# Editing an antibody against an NTF2 family protein

The target is a nuclear transport factor 2 (NTF2) family protein from a Rhodospirillaceae bacterium. Its site combines a loop of polar, aromatic and glycine residues with neighboring strands and part of a helix.

Target sequence: MSDNKFKMVDGLDQPVSDYLAIMQCLNQYCHVVDRGSVEQIVAMFTDDAVLLTTYQNNDGFGGKFEGRAAIRTWYEDYDRDVRAGRRHRRHKISVPFITIDGETATSVCYLDSSTVLESANTLQVSSGRYDDKLVKSDGTWLFQERVINIHHVHQVEAFDELG

Starting antibody Fv: VH: QVQLQQPGSELVRPGASVKLSCKASGYDIDSFSLHWVKQRPGQGLEWIGNIISFLDYINYNEKFKRKATLTVDTSSNTAYMELSSLTSEDSAVYFCTVFNRGYWGQGTSVTVSS VL: DVVMTQTPLSLPVSLGDQASISCRSSQSLLHIDGISLRHWYLQKPGQSPKLLIYKITERASGVPDRFSGSGSGTDFTLKISRVEAEDLGVYFCSQFNELPITFGGGTKLEIK

Co-folded model of the target and the binder:
Amino acid sequence: MSDNKFKMVDGLDQPVSDYLAIMQCLNQYCHVVDRGSVEQIVAMFTDDAVLLTTYQNNDGFGGKFEGRAAIRTWYEDYDRDVRAGRRHRRHKISVPFITIDGETATSVCYLDSSTVLESANTLQVSSGRYDDKLVKSDGTWLFQERVINIHHVHQVEAFDELG
Amino acid sequence: QVQLQQPGSELVRPGASVKLSCKASGYDIDSFSLHWVKQRPGQGLEWIGNIISFLDYINYNEKFKRKATLTVDTSSNTAYMELSSLTSEDSAVYFCTVFNRGYWGQGTSVTVSS
Amino acid sequence: DVVMTQTPLSLPVSLGDQASISCRSSQSLLHIDGISLRHWYLQKPGQSPKLLIYKITERASGVPDRFSGSGSGTDFTLKISRVEAEDLGVYFCSQFNELPITFGGGTKLEIK
């Protein structure tokens, strides 16, 4: 269990269109979490999905949220507490490592995000990882499980008036 | 209603071990990180560690890394902290808590005496 | 470890007075997603701590509006605009931004 957790793969053995659709799903989440509605974010999850969030460097004030109703509440709190008072929100992901088995898949990618805090005019950057389980439902890949694992958060010096 | 139930007191001998329980009701214990805090009489609060059972992560304050062992039994919805090699310095009240929800147990008073 | 320095250690008051308690962290703390994880607790004798203020300024459920929190950087303050008998006890500040989690040494709010 604890030894060598990464399993190598030999290329792509599933339809390329499924890999691209999953990558588009991951990319779309980044844009929706930056500038979309809570309902658009929640629509990317299955009805019985699980969201797990943790902040490794800062005590893991996250949790486990089961079902769309609990997930919606988490994103409503995020919208109110984290999105408010910020500009230029950007979620950026690495090229994901995807494994597909028919109509289910897993994906791992790194996350780098940044935002400008309006009140202090400072840049906040964070880094972490998304570990995902996805299912294909009616031709669309949805999150069955998303683990948001934030490793580091840094706040850097404010922009001066020269931009 | 959410409760974290802890036994009221434990009397133990120096050099022995004790396993303190924290039984959750009203929520699933694997839904949030569970923390343990020590308070000696007339003194402040010390964080011992936490267990994030849904990710199998455990963090310890370095001061307690050789003293405390944290576990969770999800089938009984109960968290445990074992304190080993007890000395008079370990006499204190020990709380379990879910900080981000404000859930606190009432604390277990551990007395180490000969 | 982040040291939380709380002053005063003892704060004698008359009922109806204003009270102010300060807490200073030994270093500037980074915010998770812009959220400061600095909180205030009240502990009465024989009881567990109770959350009063979270994220520097937010009152916990059921906490009267005579309690307010403020601060930035390393300095954080809890104010009670009009002390009542039920407010007596020991107040602790805390930080959850970095492990290990640390607490201030406490301020005893007591009658003169």

Antibody residues are marked heavy or light and numbered sequentially along each chain. All structures and binding outcomes here are predictions, with no laboratory measurement behind them. Each candidate is made from the running best, initially the starting Fv, which cannot be placed reliably on the target.

## Heavy Tyr57Lys

Should heavy Tyr57Lys, in CDR-H2, go into the affinity-maturation round? Yes; it is predicted to boost binding, and this candidate becomes the running best.

The tyrosine's contacts are unknown because the starting pose is uncertain. The lysine rests against target Asp59 and forms a salt bridge with it, so pairing opposite charges may help locate the antibody on the loop.

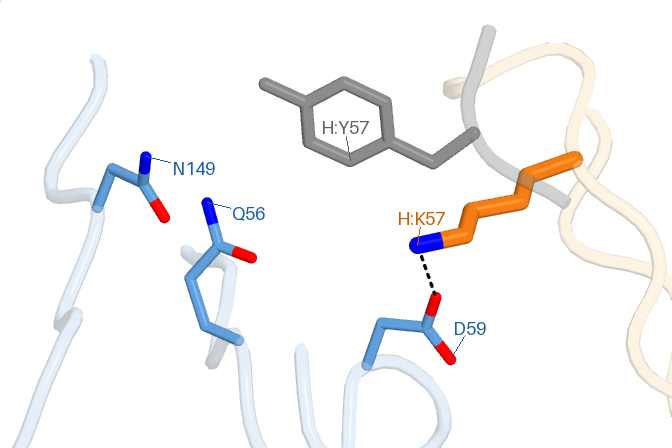
Heavy Tyr57Lys, with the old side chain gray, the new one orange, and target Gln56, Asp59 and Asn149 blue. The close-ups each come from a single predicted structure, whose polar contacts are dashed; the discussion ignores those that don't recur across predictions.

## Heavy Phe54Asp

Would the heavy Phe54Asp variant outcompete the running best? No, it is predicted to lose badly, and it is dropped.

This CDR-H2 phenylalanine lies against target Leu52, Gly63 and Lys64. With aspartate, the antibody has no dependable pose. A short, charged side chain probably cannot replace the ring's broad packing surface.

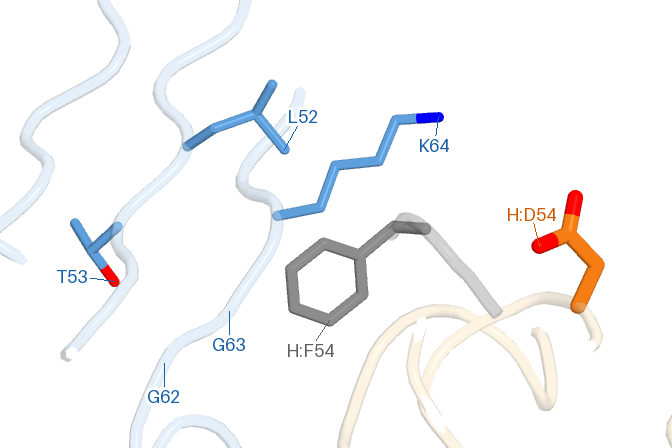
Heavy Phe54Asp, laid onto the earlier design's pose, with target Leu52, Gly63 and Lys64.

## Light Phe96Leu

What does light Phe96Leu do to binding? It weakens predicted binding, so phenylalanine stays.

In CDR-L3, the phenylalanine's backbone hydrogen-bonds to target Asn58. Leucine instead touches target Phe61, while light Leu30 gains contact with target Gln155. The added packing apparently does not make up for the lost bond.

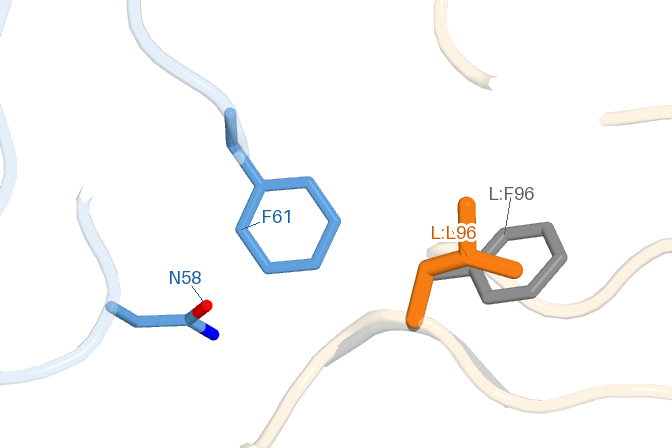
Light Phe96Leu with target Asn58 and Phe61.

## Heavy Phe32Asp

Should heavy Phe32Asp go forward? It is optional; modelled binding seems unaffected, and the edit is left out.

The CDR-H1 ring meets target Phe65, whereas aspartate only grazes target Gly62 and Gly63. That aromatic contact looks dispensable here, a reminder that the same substitution can have very different costs at different positions.

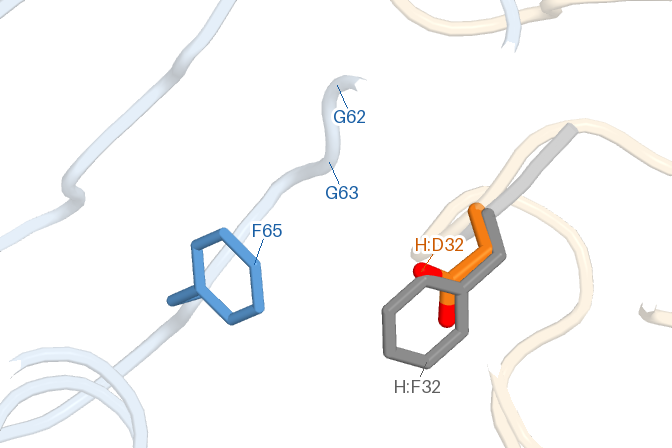
Heavy Phe32Asp with target Gly62, Gly63 and Phe65.

## Light Asp33Phe

Would light Asp33Phe beat the running best? Plausibly not; they are predicted to be evenly matched, and aspartate stays.

This CDR-L1 aspartate only skims the target. Phenylalanine packs against target Val82, and its backbone bonds to target Arg86 and Gln124. However, hydrogen bonds from heavy Asn100 to target Phe61 and from light Gly34 to target Arg86 disappear, perhaps cancelling the gain.

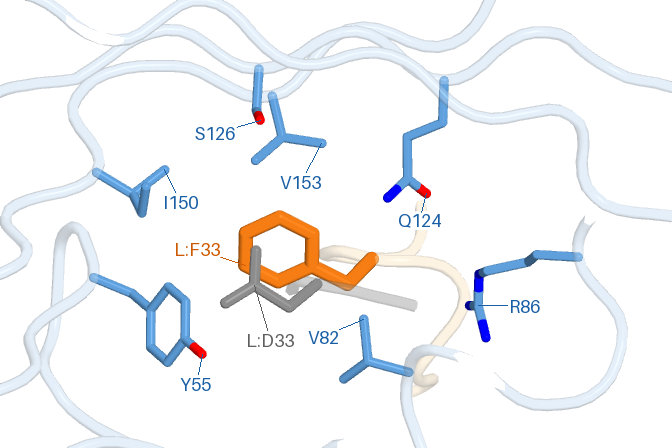
Light Asp33Phe with target Val82, Arg86 and Gln124.

## Heavy Phe54Tyr

What does heavy Phe54Tyr do to binding? It strengthens computed binding and joins the running best.

Tyrosine keeps the ring's contacts with target Leu52, Gly63 and Lys64 and adds hydrogen bonds to the backbone of target Gly62 and Gly63. Light Phe96 also reaches target Gly60. Unlike aspartate, tyrosine offers a polar group without giving up the ring, which likely suits the accessible backbone of these glycines.

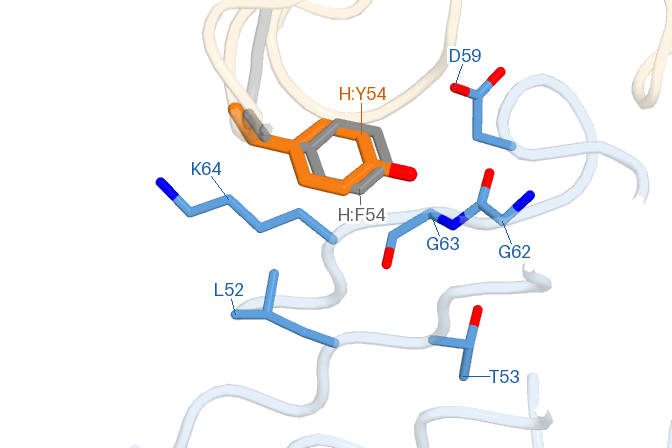
Heavy Phe54Tyr with target Leu52, Gly62, Gly63 and Lys64.

## Light Leu99Lys

Does light Leu99Lys belong in the maturation round? It is optional; predicted binding hardly moves, and leucine is retained.

The CDR-L3 leucine brushes target Asn57, Asn58 and Asp59. Lysine forms a salt bridge with that aspartate, while light Asp33 loses contact with target Val82. With heavy Lys57 already introduced nearby, another positive charge may add little.

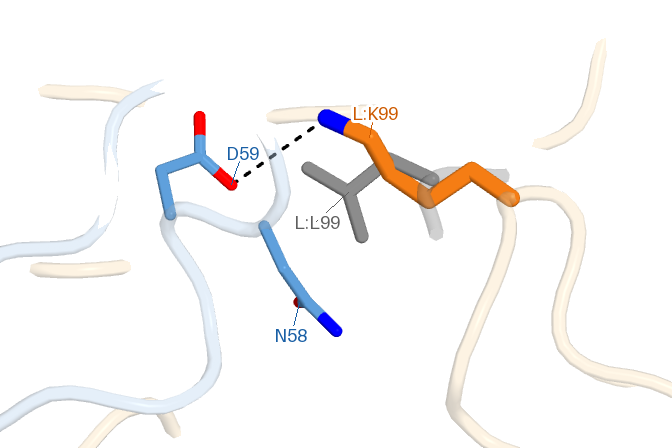
Light Leu99Lys with target Asn58 and Asp59.

## Light His31Phe

Would the light His31Phe variant outcompete the running best? Yes, it is predicted to, and it takes over.

Histidine in CDR-L1 scarcely reaches target Gln124 and Val153. Phenylalanine settles against target Tyr55 and Phe61, and its backbone hydrogen-bonds to target Gln124. A larger, nonpolar ring seems a better partner for this aromatic patch.

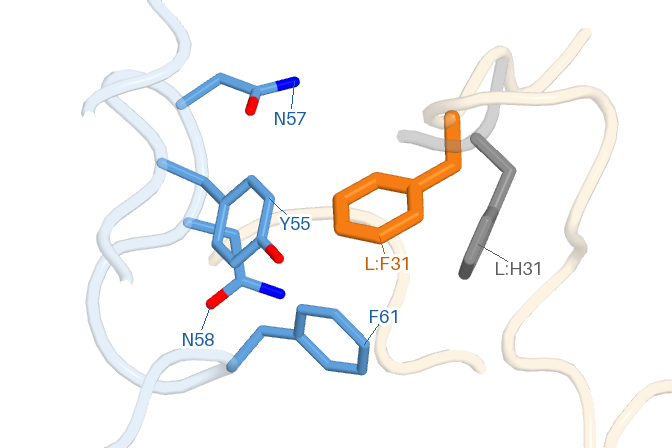
Light His31Phe with target Tyr55, Asn58 and Phe61.

## Light Asp33Gly

What does light Asp33Gly do to binding? Nothing notable; computed binding holds steady, and the edit is not kept.

By now the aspartate hydrogen-bonds to target Tyr78 and touches target Val82. Glycine gives up those contacts, and light Phe96 leaves target Gly60, but the backbone bonds to target Arg86 and Gln124 survive. The backbone may matter more here than the side chain.

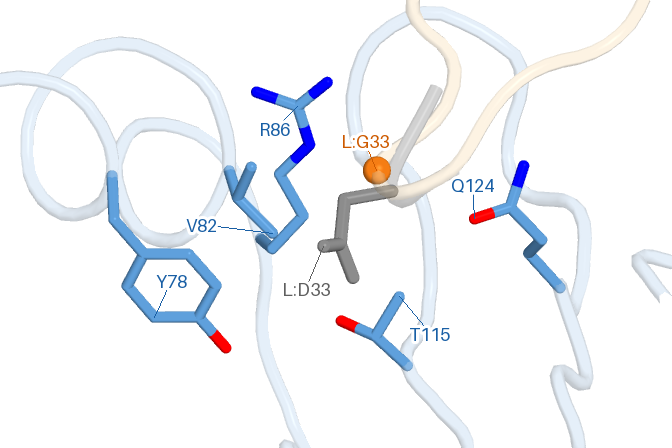
Light Asp33Gly with target Tyr78, Val82, Arg86 and Gln124.

## Heavy Ser33Gln

Should heavy Ser33Gln go into the maturation round? No; it is predicted to undermine binding severely.

The CDR-H1 serine sits against target Gly60, while glutamine meets target Asp59. Heavy Phe32 loses target Gly63, and target Phe61 loses its hydrogen bond from heavy Asn100 and its packing with light Phe96. The longer side chain probably crowds the target loop and disturbs the surrounding fit.

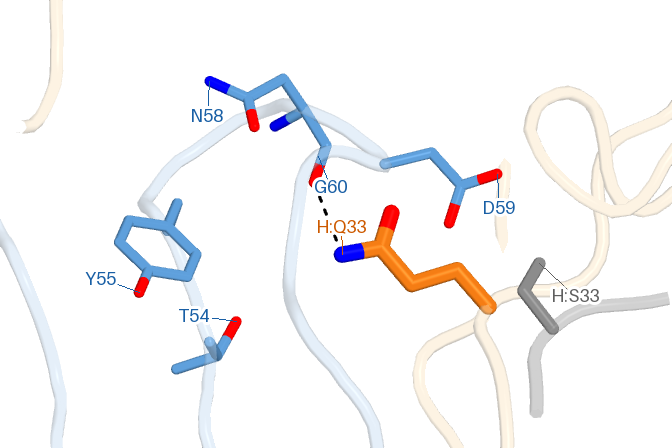
Heavy Ser33Gln with target Asn58, Asp59 and Gly60.

## Light Asp33Tyr

Would light Asp33Tyr win against the running best? Probably not; the prediction is about even, so the running best stands.

Tyrosine replaces the hydrogen bond to target Tyr78 with packing and still touches target Val82. Its backbone keeps the bond to target Arg86 but loses the one to target Gln124. There seems to be room for a ring, though little reward.

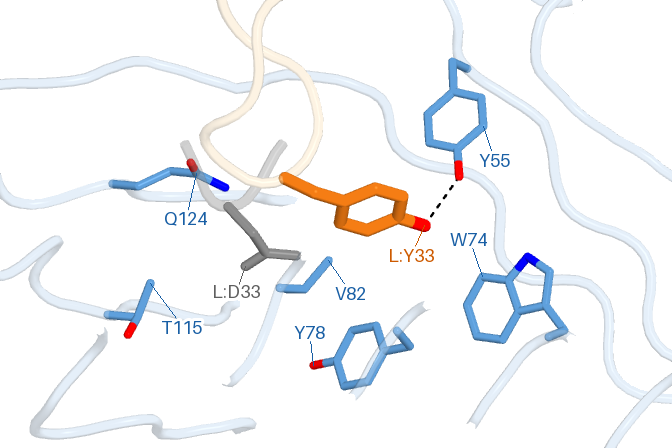
Light Asp33Tyr with target Tyr78, Val82 and Gln124.

## Heavy Ser33Gly, heavy Asn100Gln and light Asp33Ala

What do heavy Ser33Gly, heavy Asn100Gln and light Asp33Ala do together? They strengthen predicted binding, and all enter the running best.

Glycine gives up serine's contact with target Gly60. In CDR-H3, the longer glutamine picks up that residue, still packs against target Phe61, and bonds to the target backbone at Asp59 and Gly62 instead of Phe61 and Gly62. Alanine sheds target Tyr78 and Val82 but keeps its backbone bonds.

Elsewhere, heavy Ser31 gains a hydrogen bond to target Lys64, as does heavy His35 to target Asp59. Against that, heavy Asp30 nears the like-charged target Glu66, heavy Phe32 loses target Gly63, and heavy Tyr54 loses target Leu52 and its bond to target Gly62. The loop may be seated better overall, but no single edit can take the credit.

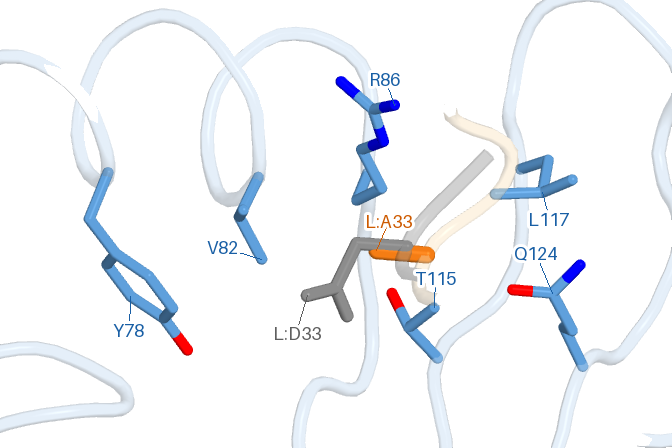
Light Asp33Ala with target Tyr78, Val82, Arg86 and Gln124.

## Heavy His35Asn, Tyr54Asn and Gln100His

Should heavy His35Asn, heavy Tyr54Asn and heavy Gln100His go forward? No; together they sharply undermine modelled binding.

Beforehand, heavy His35 in CDR-H1 holds target Asp59, heavy Tyr54 covers target Thr54, Gly63 and Lys64, and heavy Gln100 grips the loop's backbone. Afterward, no reliable pose emerges. Losing the ring echoes heavy Phe54Asp, but any of these edits could contribute.

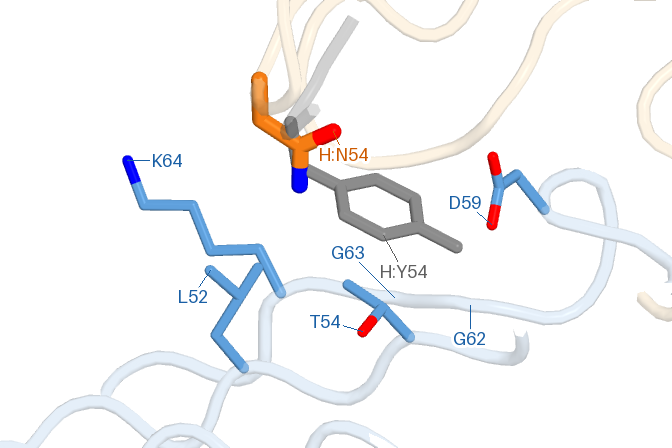
Heavy Tyr54Asn with target Thr54, Gly63 and Lys64.

## Heavy Phe32Ser, heavy Leu55His and light Phe31Leu

Would a candidate with heavy Phe32Ser, heavy Leu55His and light Phe31Leu outcompete the running best? No, it is expected to lose by a wide margin and is set aside.

Serine loses target Phe65, while the CDR-H2 histidine keeps target Thr54 and adds target Met1. Leucine abandons target Tyr55, Asn58, Phe61 and Gln124. Other contacts shift too, with heavy Ile52 and Lys57 releasing target Asn57. Earlier candidates make the light-chain ring a reasonable suspect, though its effect is not isolated.

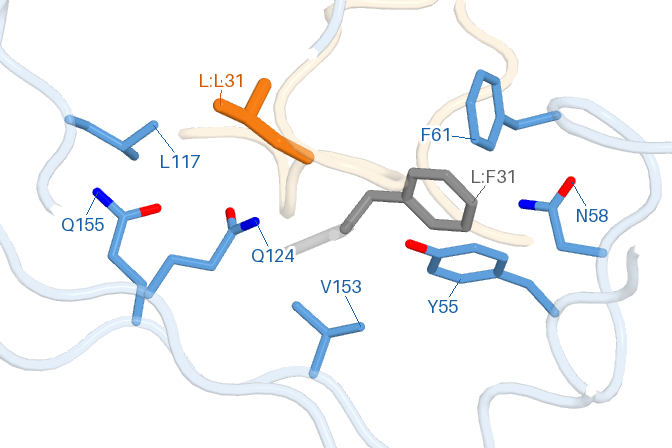
Light Phe31Leu with target Tyr55, Asn58, Phe61 and Gln124.

## Heavy Gly33Tyr

What does heavy Gly33Tyr do to binding? It greatly weakens predicted binding, so glycine remains.

Glycine hardly meets target Asp59, whereas tyrosine presses on it and on target Gly62. Heavy Tyr54 gains contacts, but heavy Ser31 loses a bond to target Lys64 and heavy Ile52 leaves target Asn57. As with glutamine, bulk here seems to unseat the loop.

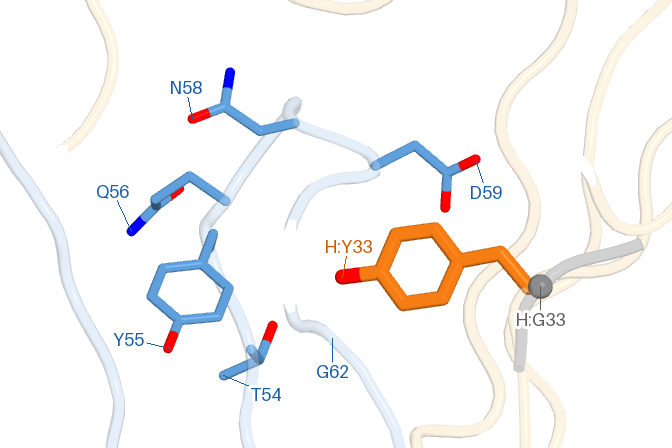
Heavy Gly33Tyr with target Asn58, Asp59 and Gly62.

## Light Ala33Ile

Should light Ala33Ile go into the maturation round? No; it lowers expected affinity.

Isoleucine packs against target Tyr55 and Val82 but forfeits alanine's backbone bonds to target Arg86 and Gln124. Light Phe31 loses target Tyr55, light Leu30 loses target Gln155, and heavy Gln100 loses its bond to target Asp59. Since larger rings are tolerated in earlier candidates, branching next to the backbone is a likelier cause than size.

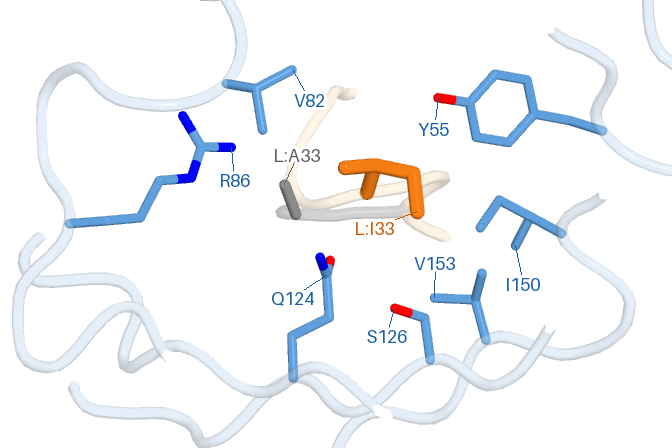
Light Ala33Ile with target Tyr55, Val82, Arg86 and Gln124.

## What this target wants

The overall best carries heavy Ser33Gly, Phe54Tyr, Tyr57Lys and Asn100Gln with light His31Phe and Asp33Ala. It is predicted to bind far better than the start, with a confidently modelled interface.

Final sequence: VH: QVQLQQPGSELVRPGASVKLSCKASGYDIDSFGLHWVKQRPGQGLEWIGNIISYLDKINYNEKFKRKATLTVDTSSNTAYMELSSLTSEDSAVYFCTVFQRGYWGQGTSVTVSS VL: DVVMTQTPLSLPVSLGDQASISCRSSQSLLFIAGISLRHWYLQKPGQSPKLLIYKITERASGVPDRFSGSGSGTDFTLKISRVEAEDLGVYFCSQFNELPITFGGGTKLEIK

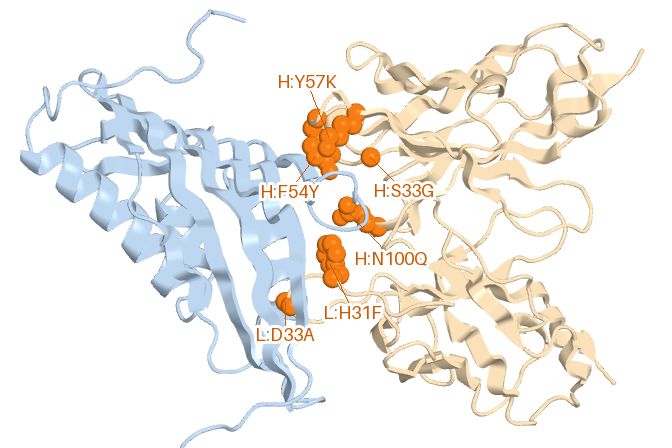
The final complex, with the target pale blue, the antibody pale orange and side chains that differ from the start as orange spheres.

The predictions favor a binder that surrounds the target loop from Tyr55 to Gly62. They favor aromatic rings at light 31, where phenylalanine meets target Tyr55 and Phe61, and at heavy 54, where tyrosine lies over target Thr54, Gly63 and Lys64.

Polar side chains hold the loop itself. Heavy His35 and Asn50 bond to target Asp59, heavy Gln100 bonds to the loop's backbone, and heavy Lys57 ends up hydrogen-bonded to target Asn57 in place of its initial salt bridge. Heavy Arg101 and light Lys55 pair with target Asp77 and Asp81, though no candidate tests them.

The predictions also favor a small residue at heavy 33 and a light 33 residue that preserves the backbone bond to target Arg86. They argue against bulk at heavy 33, isoleucine at light 33, leucine at light 96 and removing the ring at heavy 54, and against new packing that comes at the cost of the existing hold on the loop.